# Minibinder substitutions against a Bacillaceae DUF1832 protein

The target was a DUF1832 domain-containing protein from Bacillaceae.

Target sequence: MAIGKAKLSKQGFEILNKIMAEFDLPVANQRPDTLRIAFAKGLVSEKKVDEPIALSEKSDFEFPLSVITKDDYLLYKHLIINKVGRTLEEKDIEKFILFFVEDGLQIMKSEVDQLSGMDNYLLFLVNAHSSK

Starting binder: MISKETRKKVAEGLKKQLNDKKYSDSLIKKAIDLVENSDDIQSIMYLLVFLIGIDSEEVEKALNY

This is the structural model for those sequences.
Amino acid sequence: MAIGKAKLSKQGFEILNKIMAEFDLPVANQRPDTLRIAFAKGLVSEKKVDEPIALSEKSDFEFPLSVITKDDYLLYKHLIINKVGRTLEEKDIEKFILFFVEDGLQIMKSEVDQLSGMDNYLLFLVNAHSSK
Amino acid sequence: MISKETRKKVAEGLKKQLNDKKYSDSLIKKAIDLVENSDDIQSIMYLLVFLIGIDSEEVEKALNY
């Protein structure tokens, strides 16, 4: 399946760079994997999602949405539809992918601001959901 | 980059979480192997967020399709 590209908001790109610096991630080619983590964070959030509201200021950073979905587009489409709770067209799926990336970056920023170091973040990730 | 102590703690916590979510033994084994042995820390983070946070029935269904 062919999936388009998206531009990250200015705020999203600033957060992405901050997160990568906090994790001491060495190079720009690790940006796609950080975006995938952000997408997962947005997707698993308990936040109610109705519309894929786009942030108005775009950065120059563009990425192919396929770095998020890889070979599993149908899996992520299903998960997005299930979270949103209504049928969605393919163009809407792409908008939601970007929305969840952006929302996930915001979530990760707040978590990283409260924690120090990669070891503590991994321990947070595995334990943060244990009460559920 | 990640200490062996942290890897052990994360792997133990992940195993418990995935068992509680009733993921298959085959998936749990693969996930634990990644945490214990991979240098790809971002893949470990993705796995922790995704497998713990998403409905296991939907994930297992898609992975076994």
């Amino acid at each position: 399946m062919a999936i388009g590209k998206a531009k990250l908001s200015k705020q999203g790109f600033e957060i992405l760079n901050k997160i990568m610096a906090e994790f001491d991630l060495p190079v720009a080619n690790q940006r796609p994997d950080t975006l995938r983590i952000a997408f997962a964070k947005g997707l698993v959030s308990e936040k109610k999602v109705d519309e894929p509201i786009a942030l108005s200021e775009k950065s120059d950073f563009e990425f192919p949405l396929s770095v998020i979905t890889k070979d599993d587009y149908l899996l992520y489409k299903h998960l997005i539809i299930n979270k949103v709770g209504r049928t969605l067209e393919e163009k809407d799926i792409e908008k939601f992918i970007l929305f969840f990336v952006e929302d996930g970056l915001q979530i990760m920023k707040s978590e990283v601001d409260q924690l120090s170091g990669m070891d503590n973040y991994l321990l947070f990730l595995v334990n943060a959901h244990s009460s559920k | 980059m990640i200490s062996k102590e942290t890897r052990k703690k994360v792997a133990e916590g992940l195993k418990k979480q995935l068992n509680d979510k009733k993921y298959s033994d085959s998936l749990i084994k693969k996930a634990i192997d990644l945490v214990e042995n991979s240098d790809d820390i971002q893949s470990i983070m993705y796995l922790l967020v995704f497998l713990i946070g998403i409905d296991s029935e939907e994930v297992e269904k898609a992975l076994n399709y």

Every structure and binding outcome described here was predicted by computation rather than measured.

## Helix 3 and its surroundings

Round 1 introduced L14E+Y46L into the starting binder, the first parent, and predicted affinity fell sharply. Binder Y46 had packed against target R36, I37 and A40 and hydrogen-bonded to Y76, while binder L14 had grazed target V126. The variant had no reliable bound pose. Losing the ring or introducing a charge at a hydrophobic position could each have been responsible.

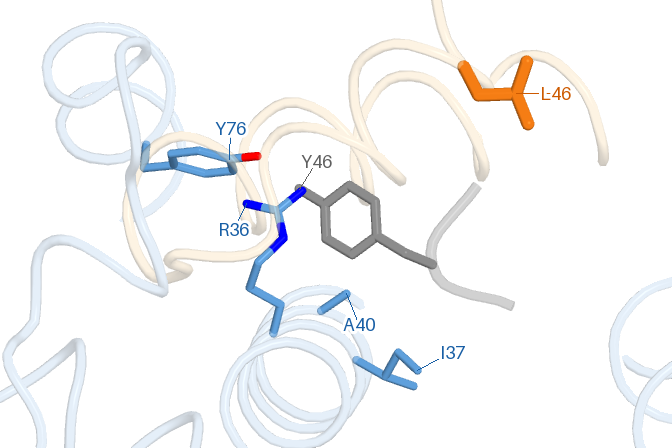
Y46L overlaid on the parent's pose, with the old side chain gray, the new one orange and target R36, I37, A40 and Y76 blue. Here and below, any dashes link polar atoms that lie close in one sampled model; a bond that most other predictions lack is treated as absent in the text.

In round 2, I44K ranked far lower than the parent. Binder I44 had only brushed target L122, yet the variant could not be placed with confidence. Lysine may have been costly to bury beside that leucine, or may have disturbed the binder's own packing.

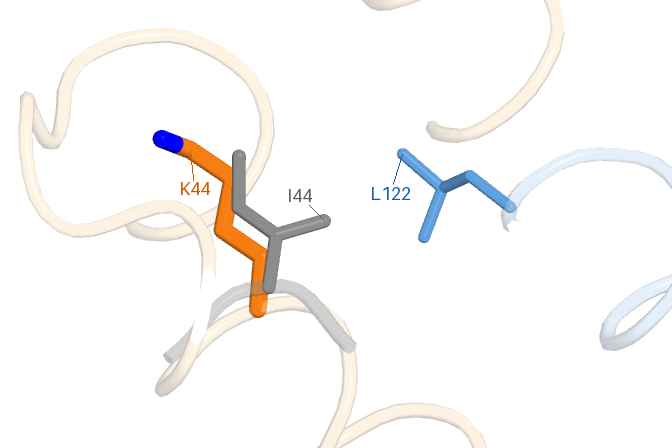
I44K beside target L122.

With I52K+I54V in round 3, the modelled interface deteriorated. Binder I52 had rested on target V126 and H129, whereas lysine lay against A128 and H129. Binder I54 had reached target L43, V44 and L79, but the shorter valine only skimmed V44. Both substitutions gave up hydrophobic packing, a plausible cause.

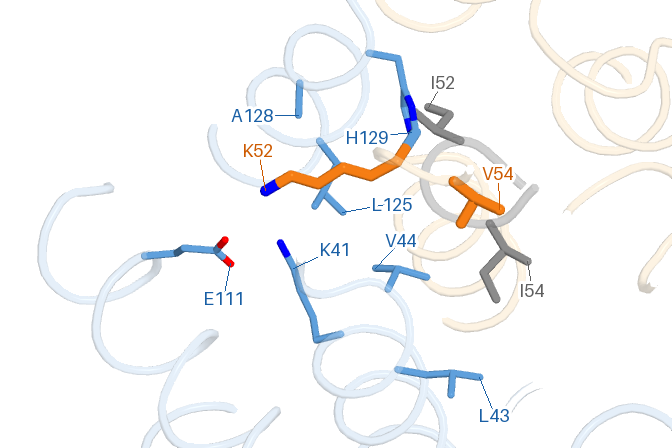
I52K+I54V with target L43, V44, A128 and H129.

Round 4, V10T+F50Y, was expected to hurt badly. Binder V10 had packed against target L122 and L123, and binder F50 against target Y76 and L79. No dependable pose emerged for the variant. Each substitution added a hydroxyl to a largely nonpolar contact, where it may have lacked a hydrogen-bond partner.

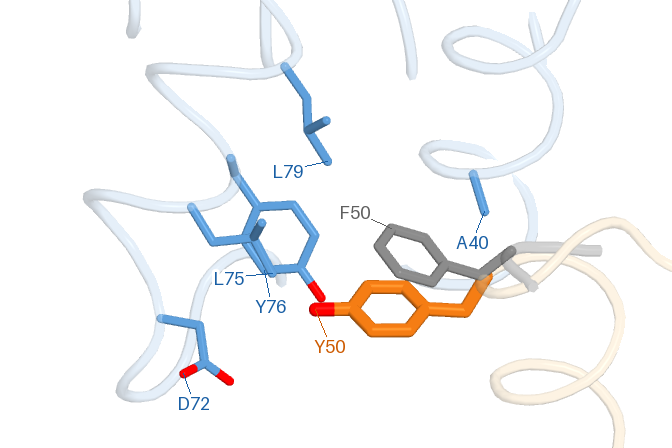
F50Y overlaid on the parent's pose near target L75, Y76 and L79.

I52L, in round 5, left predicted affinity about unchanged, and the parent was kept. Leucine met target V126 and H129 just as isoleucine had, although binder L48 lost contact with target L122. The site appeared to accept either branching pattern.

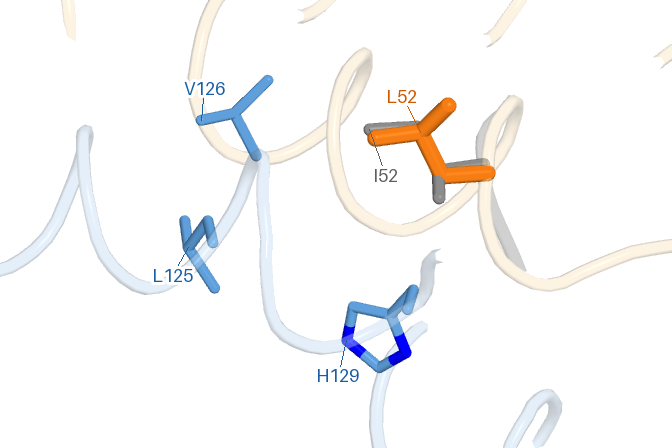
I52L beside target L125, V126 and H129.

Round 6 combined V49A+F50Y, which ranked far lower. Binder V49 had sat among target A40, K41, V44 and L125, a space alanine would probably underfill. The variant lacked a credible pose. F50Y had now appeared in two large losses, which cast suspicion on its hydroxyl without isolating it.

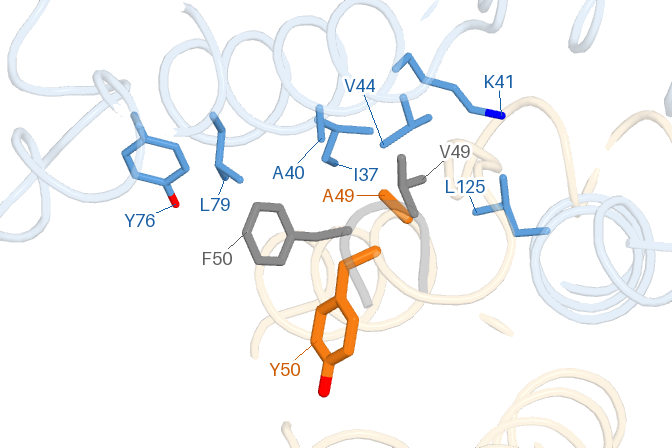
V49A+F50Y overlaid on the parent's pose among target A40, K41, V44, Y76, L79 and L125.

Predicted affinity fell steeply with Q42D+M45G in round 7.

Correction of packing by other residues could not be assessed, since the binder's placement was uncertain. Binder Q42 had hydrogen-bonded to target T34 and the Q30 backbone while packing beside D33, which could repel an aspartate. Binder M45 had filled a pocket of target F23, I37, M118, Y121, L122 and L125. Glycine would vacate it and might also loosen the helix.

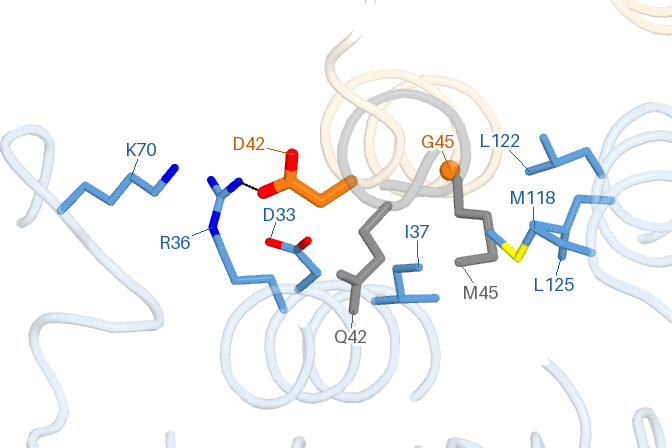
Q42D+M45G with target D33, I37, M118, L122 and L125.

Round 8 tested M45A alone, which ranked about level with the parent and was not adopted. Alanine retained only the contact with target I37, while binder I44 gained packing on target L122. Methionine therefore seemed dispensable despite its reach, suggesting that the previous loss owed more to the aspartate, to glycine's flexibility, or to both.

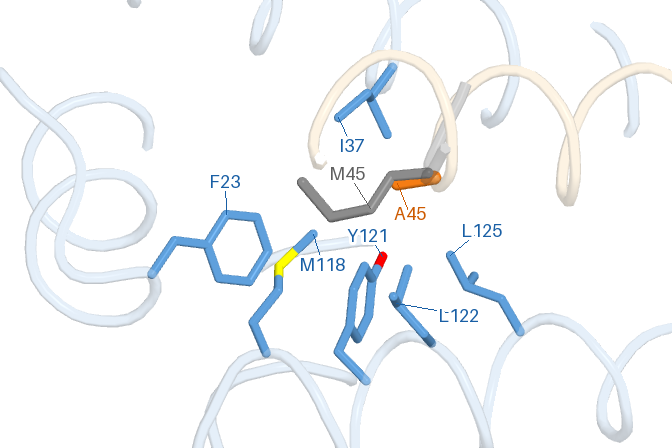
M45A among target F23, I37, M118, Y121, L122 and L125.

With Y46F+F50I in round 9, predicted affinity rose, and the variant became the parent. Binder F46 kept target R36, I37 and A40 and packed against Y76 in place of the hydrogen bond. Binder I50 touched target A40 instead of Y76 and L79, while binder A62 and L63 gained target L79 and L75, respectively. The smaller side chains may have let helix 4 settle closer, though neither substitution could be credited alone.

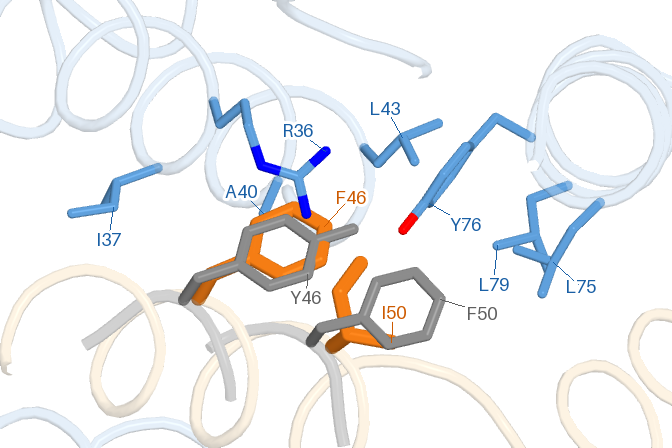
Y46F+F50I with target R36, I37, A40, L75, Y76 and L79.

Round 10 added I41P+Q42L, which ranked higher and was carried forward. Binder L42 gave up the hydrogen bond to target T34 but packed against L25, Q30, D33 and I37. Binder P41 kept target M118 and released L122, which binder I44 picked up. Leucine plausibly suited this partly hydrophobic patch, and proline is often favorable at the start of a helix, but their effects were not separated.

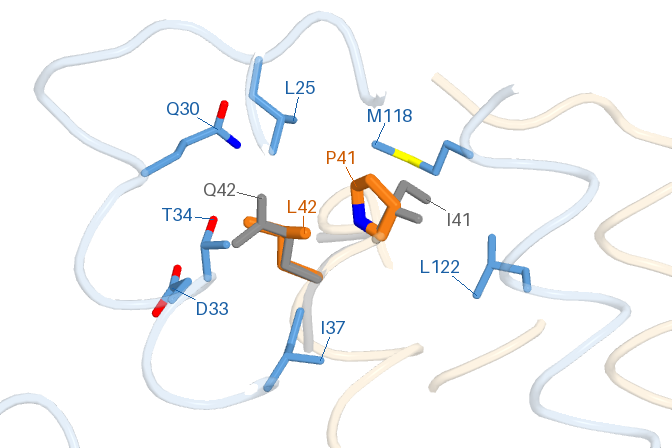
I41P+Q42L near target L25, Q30, D33, T34, I37 and M118.

G53M, in round 11, was expected to make a much weaker binder. Methionine packed against target V44, which glycine had scarcely reached, but binder I2 lost target M118 and D119, and binder I44 lost target L122. The added bulk may have shifted the binder at the expense of distant contacts.

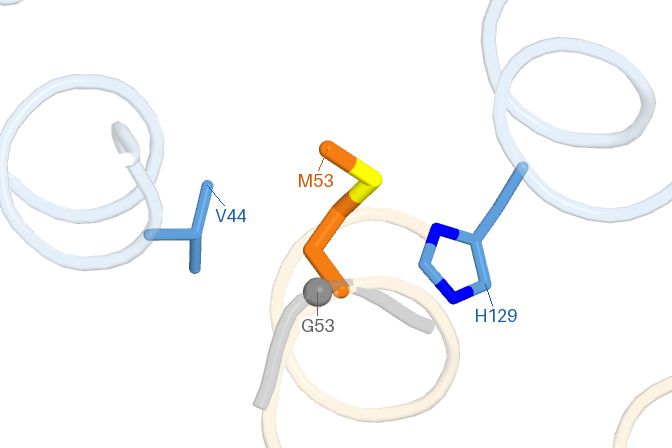
G53M beside target V44 and H129.

## The N-terminus, helix 4 and the neighboring interface

Round 12 tried L51Y+E58L, and predicted affinity fell. Binder position 51 made no steady target contact before or after. Binder E58 had hydrogen-bonded to target N82, whereas leucine only grazed L79 and N82, and binder A62 moved from target L79 to L75. The lost polar contact may have mattered, as might an effect of tyrosine on the binder's fold.

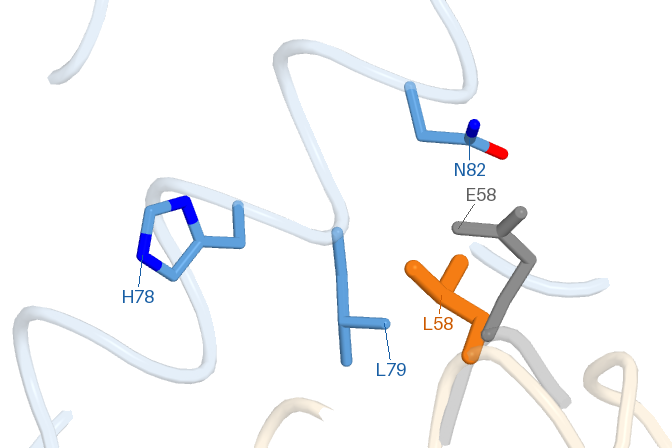
E58L near target H78, L79 and N82.

With I2R in round 13, the modelled interface improved, giving a new parent. Binder I2 had packed against target M118, D119 and L122. Arginine stayed against target D119, bonded to it through its own backbone and formed hydrogen bonds to the backbone of target F23 and D24. Binder M1 took over the contact with target L122. A long hydrogen-bond donor probably suited this acidic edge.

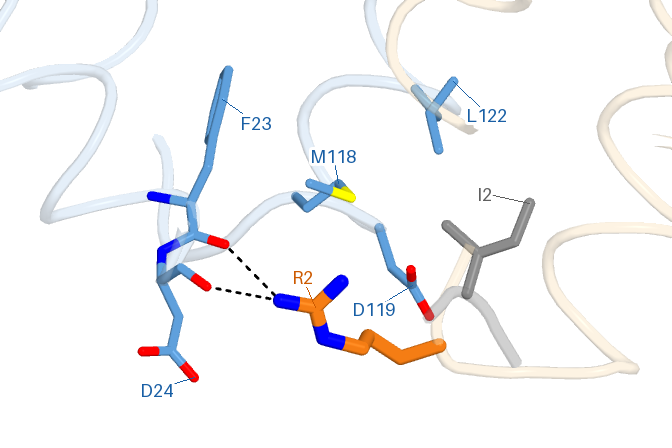
I2R with target F23, D24, M118, D119 and L122.

In round 14, L14V+L42Y ranked far lower. Binder V14 packed against target V126, which leucine had only brushed. Binder Y42 gained target F23, V27 and M118 but left L25, and binder S3 lost its backbone hydrogen bond to target D119. The large ring may have displaced the N-terminal loop, although a cost from valine was also possible.

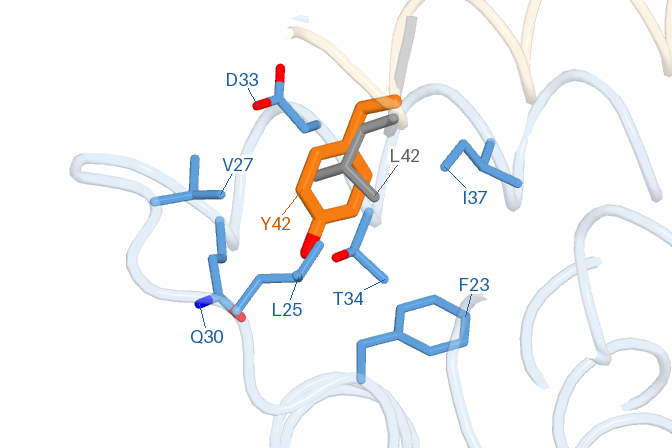
L42Y among target F23, L25, V27, Q30, D33 and I37.

Round 15, K21Y+A62W, was expected to hurt greatly. Binder K21 had rested on target S130, while tyrosine hardly reached H129. At binder position 62, tryptophan traded target L79 for L75 and H78, hydrogen-bonding to the latter. Binder I44, L63 and Y65 all lost packing, so the new contacts may have crowded out existing ones.

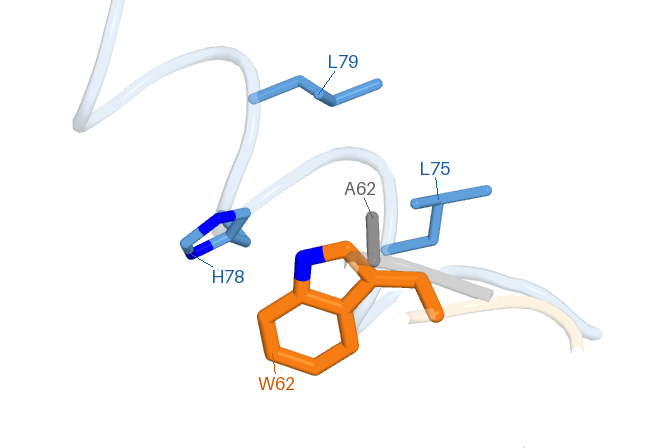
A62W beside target L75, H78 and L79.

L48V lowered predicted affinity in round 16. Valine still touched target L125 and V126, so its own contacts did not explain the result. Binder I44 did lose target L122, and valine's weaker preference for helices may have contributed.

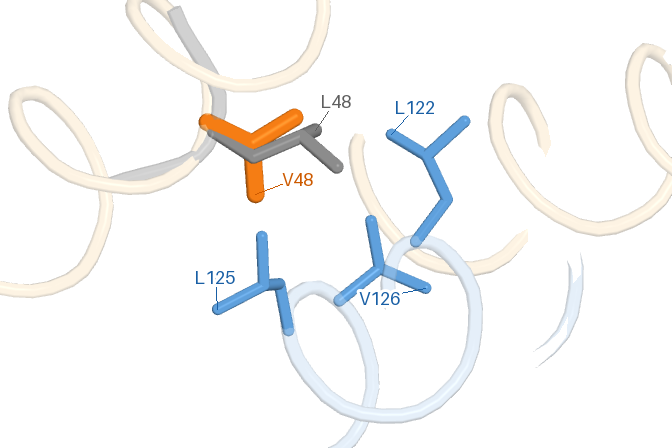
L48V with target L122, L125 and V126.

## The binder's loops

Round 17 paired D40K+D55E, and the design ranked far lower. Binder D40 had sat near the like-charged target D33, and binder D55 had lightly touched target S131 and K132. Lysine might have been expected to relieve the repulsion, yet no trustworthy pose resulted. The contacts offered no explanation.

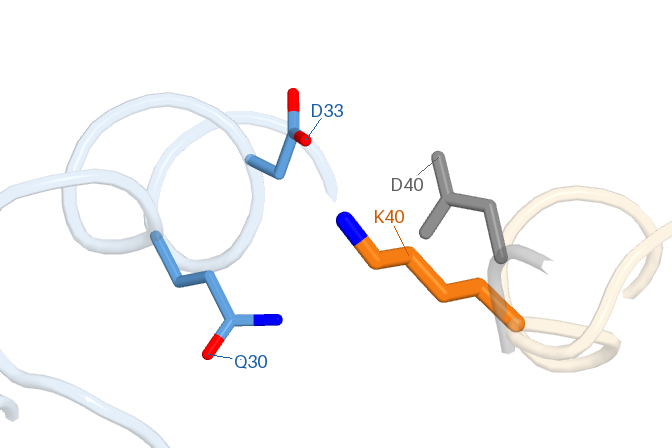
D40K overlaid on the parent's pose near target Q30 and D33.

With S3N+L63E in round 18, the modelled interface deteriorated severely. Binder positions 2 and 3 both lost their backbone hydrogen bonds to target D119, and binder R2 lost its bond to target F23. Binder L63 had packed against target L75, but glutamate found no steady partner. Either the disturbed loop or the lost hydrophobic contact could have accounted for the decline.

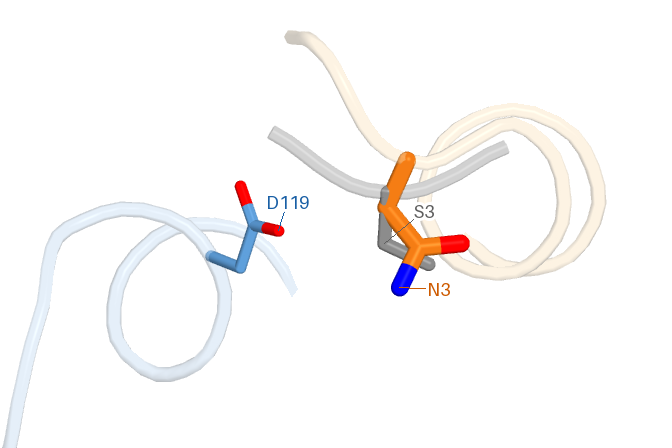
S3N beside target D119.

## The whole interface

The best design came from round 13 and carried I2R+I41P+Q42L+Y46F+F50I. It ranked far higher than the starting binder, and its interface was predicted with confidence.

Final binder: MRSKETRKKVAEGLKKQLNDKKYSDSLIKKAIDLVENSDDPLSIMFLLVILIGIDSEEVEKALNY

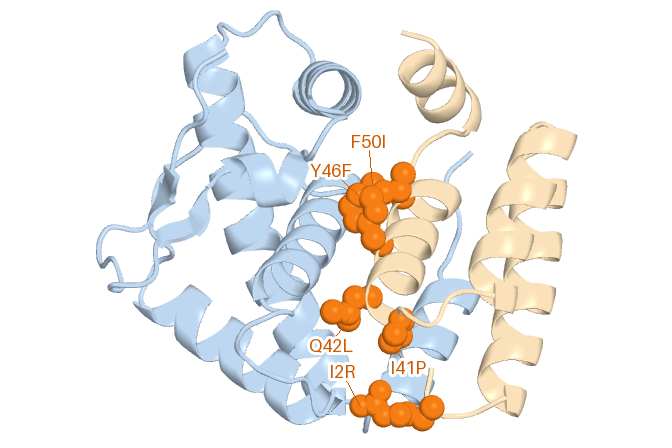
The final complex, with the target pale blue, the binder pale orange and the substituted side chains as orange spheres.

The predictions favored a hydrophobic face on binder helix 3, laid against target I37, A40, V44 and the helix running from M118 through V126. Its preferred residues were P41 with L42 and F46 with I50, each supported only as a pair, alongside aliphatic side chains at 44, 48, 49 and 52 and at loop position 54. Position 45 accepted methionine or alanine, and 52 accepted isoleucine or leucine. At the edges, the models favored arginine at binder position 2, reaching the backbone of target F23 and D24. The best design also kept binder S3 and T6 bonded to target D119, and binder E58, A62 and L63 against target N82, L79 and L75, respectively.

The clearest substitutions to avoid were lysine at binder position 44, valine at 48 and methionine at 53. Paired substitutions also cautioned, less directly, against charges or hydroxyls at hydrophobic contacts and large rings at 42 or 62. Added contacts were not expected to help when they came with bulk that unseated the rest of the interface.